# Fitting a minibinder to the loops of serine acetyltransferase

A protein surface made largely of loops poses a mixed chemical problem. It exposes backbone polar groups beside hydrophobic side chains, and a binder must cover the nonpolar patches while replacing the hydrogen bonds lost with displaced water. Serine acetyltransferase from Cohnella presented such a site to a 71-residue minibinder.

Target sequence: MLRDDVKRLIGRRPRTLTILKHIVTDSGVLSIALLRLQSKLYNRKLYLPAKLIRMLNISLTGADFCLGCVIGKGLIIRHSNGIVVGGLSVIGENCTLLQQVTLGERDGDGSDHNHSNPIVGNGVTISAGAKLIGGIVVGDNAIIGANAVVLQDVPPNTVAVGIPARIIAKKSVTQSVEQVG

Starting binder: SAWTPEQREWAEKVVAEAEKYKDEAPQKFLKLERLKSRQGAPYTISAFRFLARVLAEQLPDAEELKKIVDQ

Co-folded model of the target and the binder:
Amino acid sequence: MLRDDVKRLIGRRPRTLTILKHIVTDSGVLSIALLRLQSKLYNRKLYLPAKLIRMLNISLTGADFCLGCVIGKGLIIRHSNGIVVGGLSVIGENCTLLQQVTLGERDGDGSDHNHSNPIVGNGVTISAGAKLIGGIVVGDNAIIGANAVVLQDVPPNTVAVGIPARIIAKKSVTQSVEQVG
Amino acid sequence: SAWTPEQREWAEKVVAEAEKYKDEAPQKFLKLERLKSRQGAPYTISAFRFLARVLAEQLPDAEELKKIVDQ
Repeated sequence: MLRDDVKRLIGRRPRTLTILKHIVTDSGVLSIALLRLQSKLYNRKLYLPAKLIRMLNISLTGADFCLGCVIGKGLIIRHSNGIVVGGLSVIGENCTLLQQVTLGERDGDGSDHNHSNPIVGNGVTISAGAKLIGGIVVGDNAIIGANAVVLQDVPPNTVAVGIPARIIAKKSVTQSVEQVG
Repeated sequence: SAWTPEQREWAEKVVAEAEKYKDEAPQKFLKLERLKSRQGAPYTISAFRFLARVLAEQLPDAEELKKIVDQ
């Protein structure tokens, strides 16, 4: 899985040495490497080792991936500091996270815990400082704007911006190929 | 658009089989069940497929679940 993460980052399949170089030179890659190890330990019910890896990740990279979060392959972290991903969160494949991003529960909900963390689809970019709060669903290829506070579902191929976030149009793939067909 | 009838039927089979293992991965099962309940939101099917695959990979002894998920 880490190989797929680095492959997306550099645009070609990395050799093992290239992966090791990025781990020691890129805090985003180090953070993802620790996340992938934490997830393996958690899925084997080795909770204490998983907690230790989580604490190590916070200490070394500033990113906090709570136990139980599910994150698909091809993850890019541009800057790792201040990231918090709640343990009930799901992030799909080929997503990009920037610094100070929070996926968390809605305080005072009082309902089922599994509805309190976001579910993010594939190919989503979550820009610096964005806060995704509660059991919202973010559609594929959405862009979450910097410092947006997202409290509602975000349709695919749209942009969410502002506090509270509003949904605005994003150019469709059809429009980017307009006049060709 | 909403989930197709075929996607809904498939998802029902996935959840029914996964329920047999809910004590082994309770948080993933609950997430899967919640996504199925939101099938009116069309963009949730890709998240459901992803989570179902992840759950099936975590449960190597769940041969019938793997078979259903691979459909």

All structures and outcomes here were computed, and none was measured. Each design was made from, and compared with, the best so far, called the parent. Substitutions were always in the binder.

## The face of helix 2

The first design had valine in place of Lys28, which had hydrogen-bonded to target Asn43 and rested against Val70. Predicted binding was essentially unchanged, and the parent was kept. Valine only grazed target Val70, suggesting that the lysine's contacts were dispensable.

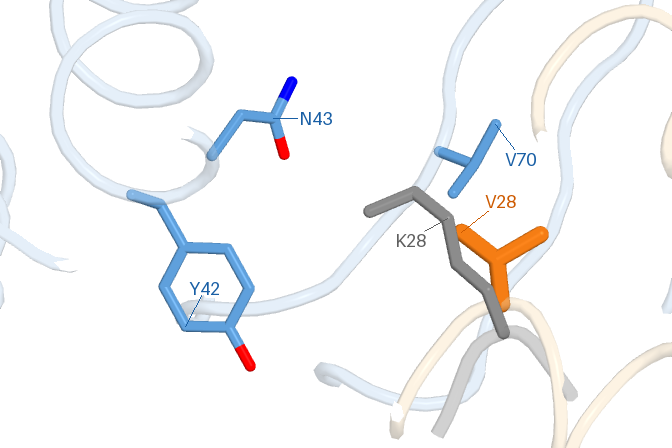
Valine (orange) in place of binder Lys28 (gray), with target Tyr42, Asn43 and Val70 (blue). In every panel, a dashed line is a polar contact in that particular model; the discussion ignores those that don't recur across predictions.

Phenylalanine in place of Leu35 altered a contact with target Ile119. It was predicted to impair binding severely. No reliable bound arrangement emerged, perhaps because the ring needed more room than leucine.

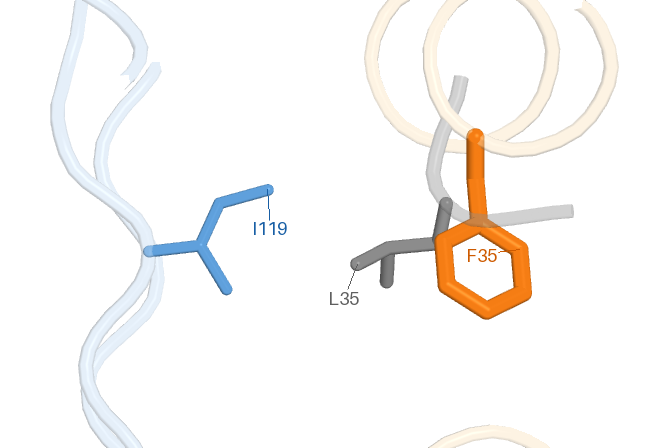
Phenylalanine in place of Leu35, overlaid on the parent's pose beside target Ile119.

Leucine in place of Lys31 came with threonine in place of Leu51. The lysine had bonded to the target backbone at Gly68 and Gly87 and touched Leu88 and Val90; binder Leu51 had met target Val70. The pair was expected neither to help nor to hurt, and was dropped. Leucine preserved the lysine's packing, while threonine made little contact. A new bond from binder Gln27 to the target's Gly87 backbone may have offset the losses.

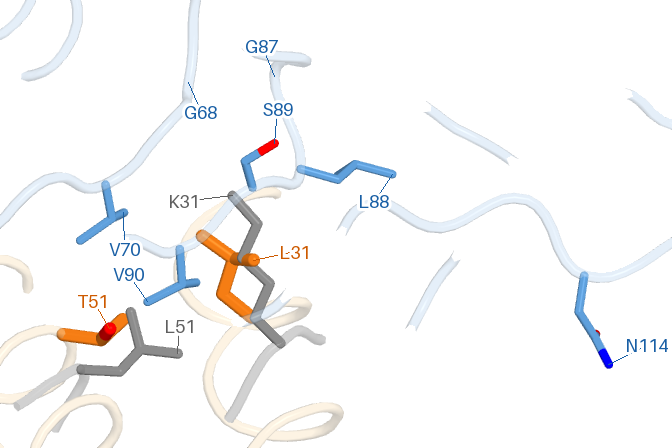
Leucine in place of Lys31 and threonine in place of Leu51, with target Gly68, Val70, Gly87, Leu88 and Val90.

Next came glutamate in place of Leu30, which had brushed target Asn114, and glycine in place of Arg53, which had no lasting target contact. Predicted binding stayed level, so the parent remained. Neither new residue engaged the target steadily, the likely reason.

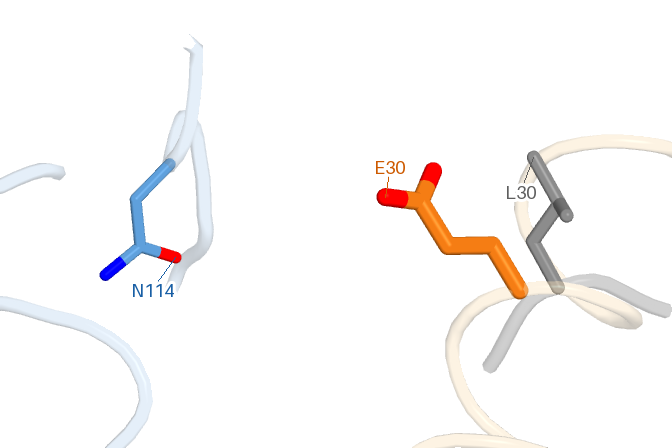
Glutamate in place of Leu30, with target Asn114.

## The face of helix 3

Tyrosine in place of Ala47 enlarged a residue that had scarcely reached target Ile119. Little change in binding was predicted, and it was not retained. Tyrosine touched target Gly121 and Val137 and bonded to Asp140, but binder Ser46 lost its own bond to that aspartate and binder Thr44 its packing. Gains and losses may have cancelled.

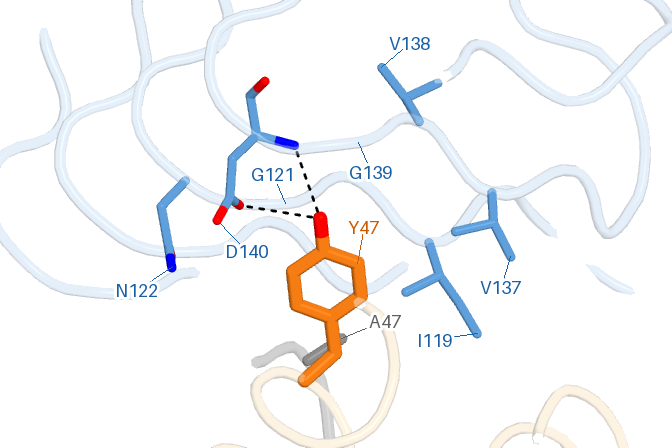
Tyrosine in place of Ala47, with target Ile119, Gly121, Val137 and Asp140.

Tryptophan in place of Leu51 changed a contact with target Val70. This was expected to hurt binding greatly. The binder could not be placed with confidence, suggesting that the indole was too bulky.

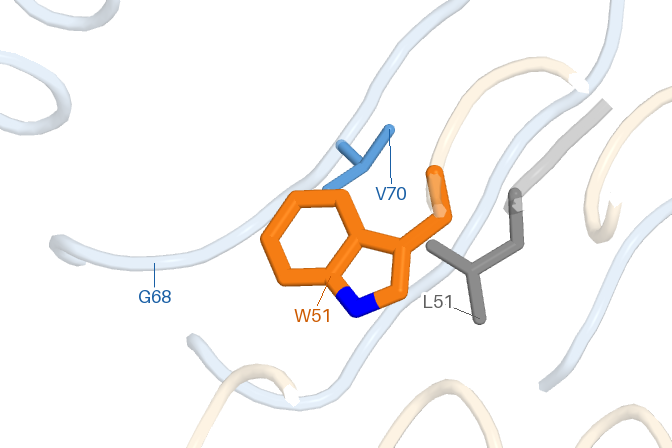
Tryptophan in place of Leu51, with target Gly68 and Val70.

Glutamine in place of Val54 changed another contact with target Val70. It was predicted to improve binding, and this design became the parent. Glutamine lay against the same valine, so the contacts did not explain the gain.

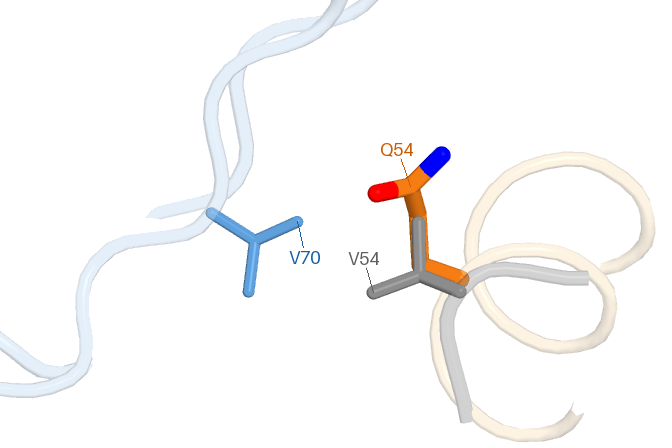
Glutamine in place of Val54, with target Val70.

## Across both helices

One design combined arginine in place of both Lys28 and Lys31, methionine in place of Arg38, and glutamate in place of Thr44. On the target, the lysines had bonded to Asn43, Gly68 and Gly87, the arginine had held the Gly135 backbone and formed a salt bridge with Asp153, and the threonine had touched Val137. Together the substitutions were predicted to impair binding sharply. No dependable complex was modelled. Removing a positive charge and adding a negative one near target Asp153 was a plausible but unisolated cause.

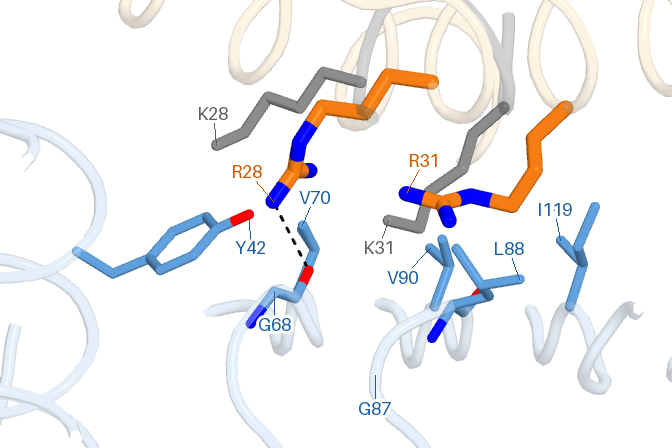
Arginine in place of Lys28 and Lys31, with target Gly68, Val70, Gly87 and Leu88.

Methionine in place of Thr44, against target Val137, was then tried alone. It was expected to hurt binding. Methionine kept that contact, leaving the decline unexplained.

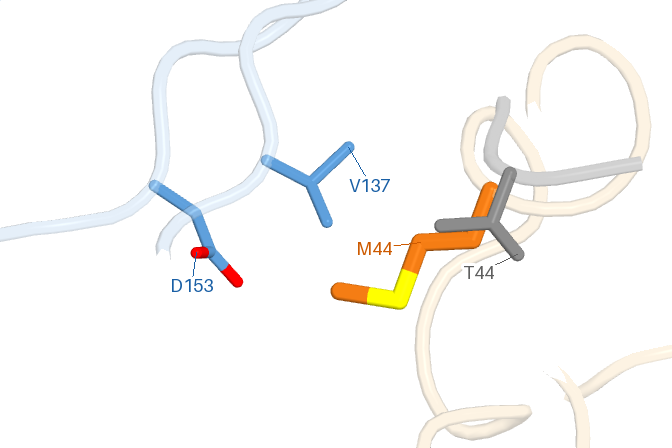
Methionine in place of Thr44, with target Val137 and Asp153.

Valine in place of Lys28, the partner of target Asn43, returned with asparagine in place of Phe50, whose ring had covered target Val70, Gly72, Val90, Gly92 and Glu93. Predicted binding was greatly impaired. Valine made no steady contact, and asparagine reached only target Glu93. Since valine alone had been neutral earlier, the lost nonpolar cover at position 50 was the likelier cause.

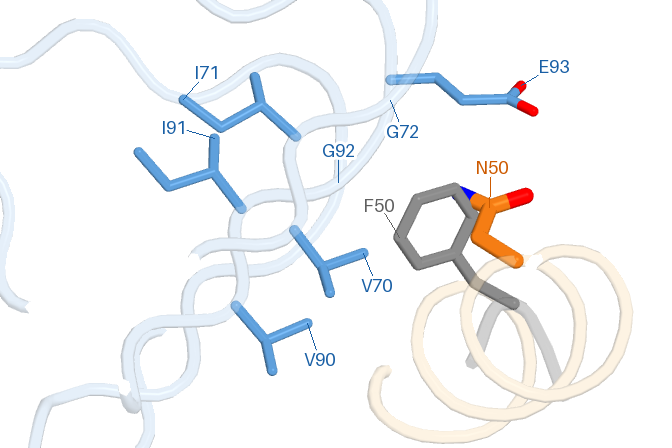
Asparagine in place of Phe50, with target Val70, Gly72, Val90, Gly92 and Glu93.

Another design carried glutamine in place of Lys31, phenylalanine in place of Arg34, asparagine in place of Ala47, and methionine in place of Phe50. On the target, the old residues had respectively bonded to Gly68 and Gly87, bonded to Ser116 and Asn117, grazed Ile119, and covered the patch around Gly72 and Gly92. The set was predicted to improve binding greatly and was carried forward.

Binder Gln31 bonded to the target backbone at Gly68, Gly87 and Leu88, while binder Asn47 touched target Ile119 and bonded to the Val120 backbone. The new phenylalanine met target Ile119 and Gly135, and methionine still covered Gly72 and Gly92. Amides both donate and accept hydrogen bonds, which may have suited these loops, but no single substitution could be credited.

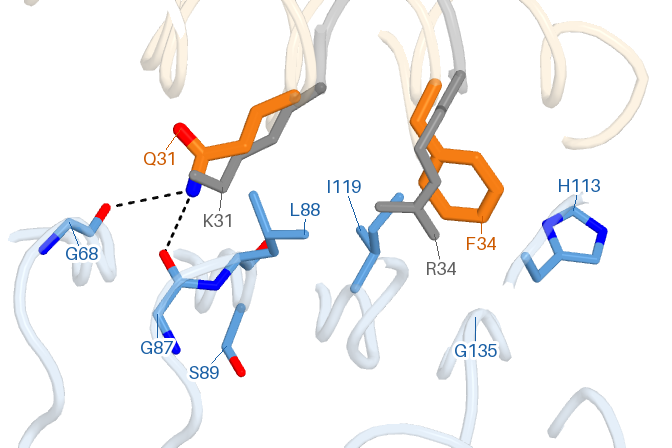
Glutamine in place of Lys31 and phenylalanine in place of Arg34, with target Gly68, Gly87, Leu88, Ile119 and Gly135.

## The connecting loop and its flanks

Leucine in place of Phe34 was paired with glycine in place of Tyr43. The first ring had touched target Ile119 and Gly135, the second Val137, Gly139 and Pro156. The pair was expected to help binding and gave the next parent. Both new residues made only faint contact, but binder Leu30 and Leu35 now met target Leu88 and Val90, respectively, and the binder's Glu24 backbone bonded to target Lys45. Smaller side chains may have let the binder settle differently.

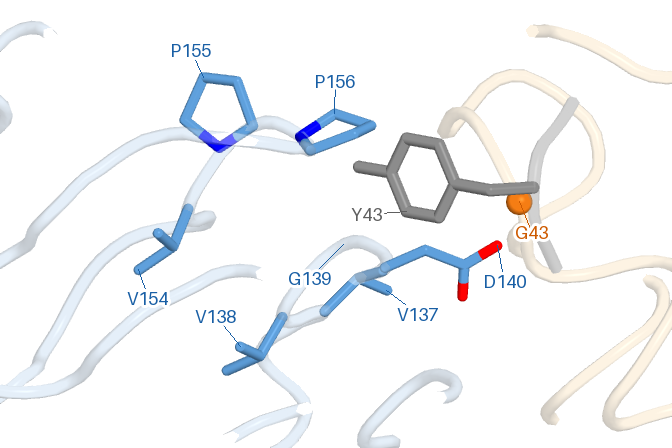
Glycine in place of Tyr43, with target Val137, Gly139, Asp140 and Pro156.

The following design had phenylalanine in place of Leu34, isoleucine in place of Arg38, threonine in place of Ser46, and glutamate in place of Met50. On the target, leucine had skimmed Ser116 and Ile119, arginine had engaged Gly135, Val137 and Asp153, serine had bonded to Asn122, and methionine had covered Gly72 and Gly92. A severe impairment of binding was predicted. No trustworthy complex resulted; the missing salt bridge or a carboxylate on the glycine patch could have contributed.

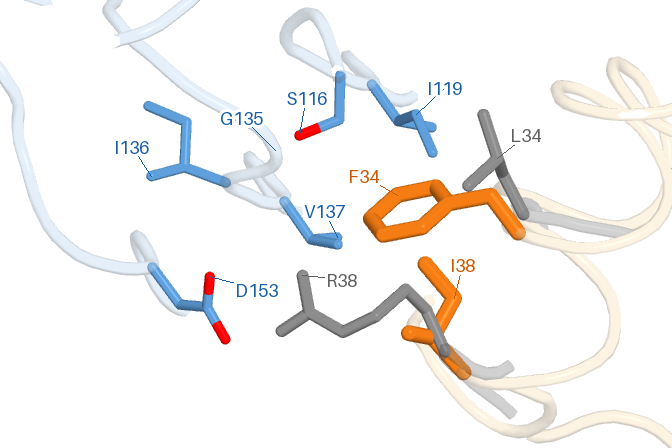
Isoleucine in place of Arg38 and phenylalanine in place of Leu34, with target Ile119, Gly135, Val137 and Asp153.

## Around target Val70 and Ile119

Aspartate in place of Gln31, which had bonded to the target backbone, accompanied threonine in place of Leu51, which had touched target Val70. The pair was expected to hurt binding badly, and the binder's placement became uncertain. Threonine had been tolerated in an earlier pairing, so suspicion fell on aspartate, which is short, charged and unable to donate side-chain hydrogen bonds.

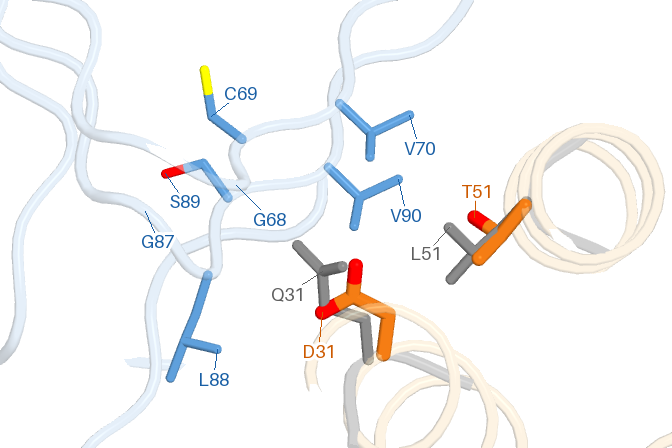
Aspartate in place of Gln31 and threonine in place of Leu51, overlaid on the parent's pose with target Gly68, Val70, Gly87 and Leu88.

Tyrosine in place of Lys28 and valine in place of Ala41 changed the partners of target Asn43 and Val137, respectively. They were predicted to impair binding strongly. Valine kept alanine's contact and tyrosine lay on target Val70, but binder Glu24, Gln27 and Gln31 lost hydrogen bonds. The ring may have displaced these neighbours.

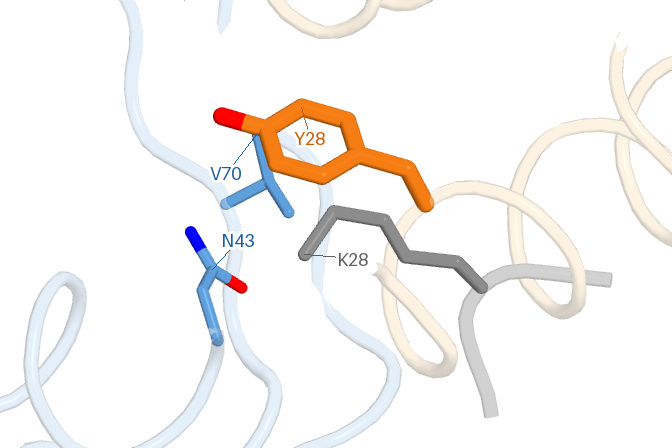
Tyrosine in place of Lys28, with target Asn43 and Val70.

Valine in place of Leu34 came with isoleucine in place of Leu35, glutamine in place of Asn47, and serine in place of Gln58. The first three had bordered target Ile119, and the fourth had bonded to the target's Asn43 backbone. This set was expected to hurt binding. The new glutamine bonded to target Asn122 instead of the Val120 backbone, serine's backbone bonded to target Lys45, and binder Gln31 and Leu51 lost packing. Several small shifts may have loosened the fit.

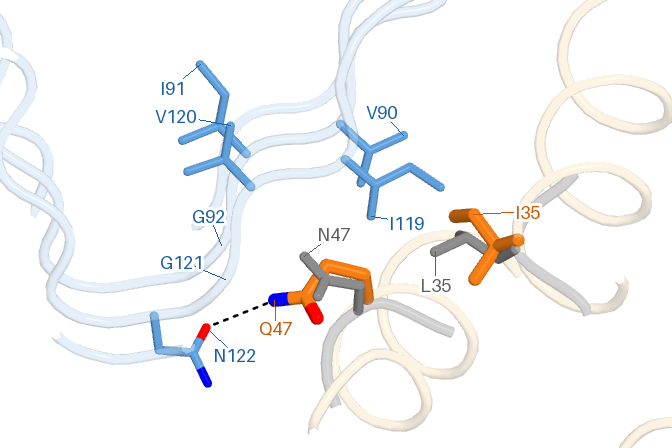
Glutamine in place of Asn47 and isoleucine in place of Leu35, with target Val90, Ile119, Val120 and Asn122.

Tyrosine in place of Lys28, the partner of target Asn43, was also combined with phenylalanine in place of Leu34, which had skimmed target Ser116 and Ile119. Predicted binding was heavily impaired. Tyrosine again met target Val70 and phenylalanine covered Ser116, Ile119 and Gly135, but binder Gln27 lost bonds to target Tyr42 and Leu67. This recurring disturbance pointed to the new tyrosine, although it was never tried alone.

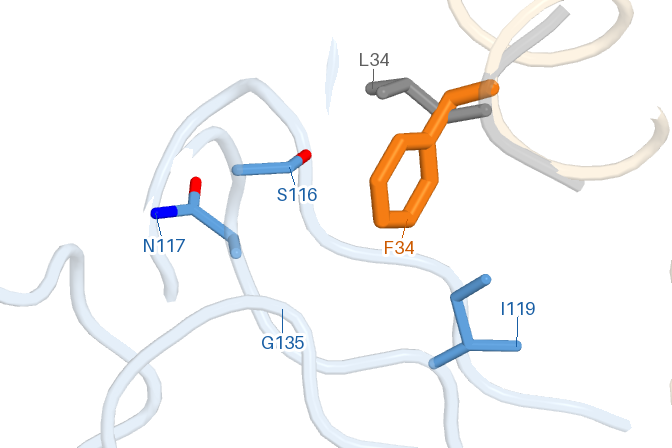
Phenylalanine in place of Leu34, with target Ser116, Ile119 and Gly135.

## The interface as a whole

The best design was the parent that introduced Leu34 and Gly43, having inherited Gln31, Asn47, Met50 and Gln54. Together these were predicted to improve binding greatly over the start, in a confidently modelled interface.

Final binder: SAWTPEQREWAEKVVAEAEKYKDEAPQKFLQLELLKSRQGAPGTISNFRMLARQLAEQLPDAEELKKIVDQ

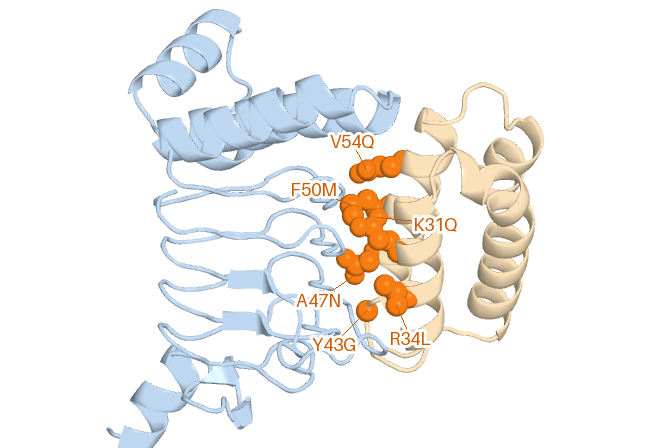
The final complex, with the target pale blue, the binder pale orange and the substituted side chains as orange spheres.

The predictions favored a binder that offered amides to the target's loop backbone, from Gln27, Gln31 and Asn47. They favored medium-sized nonpolar side chains alongside: Leu35 against target Val90 and Ile119, Met50 over target Gly72 and Gly92, and Leu51 against target Val70. Keeping binder Arg38 paired with target Asp153 also appeared preferable, though it was only ever replaced alongside other residues.

They disfavored aromatic bulk at binder positions 35 and 51 and methionine at 44. With less certainty, since these came in combinations, they also disfavored tyrosine at 28, aspartate at 31, and asparagine or glutamate at 50.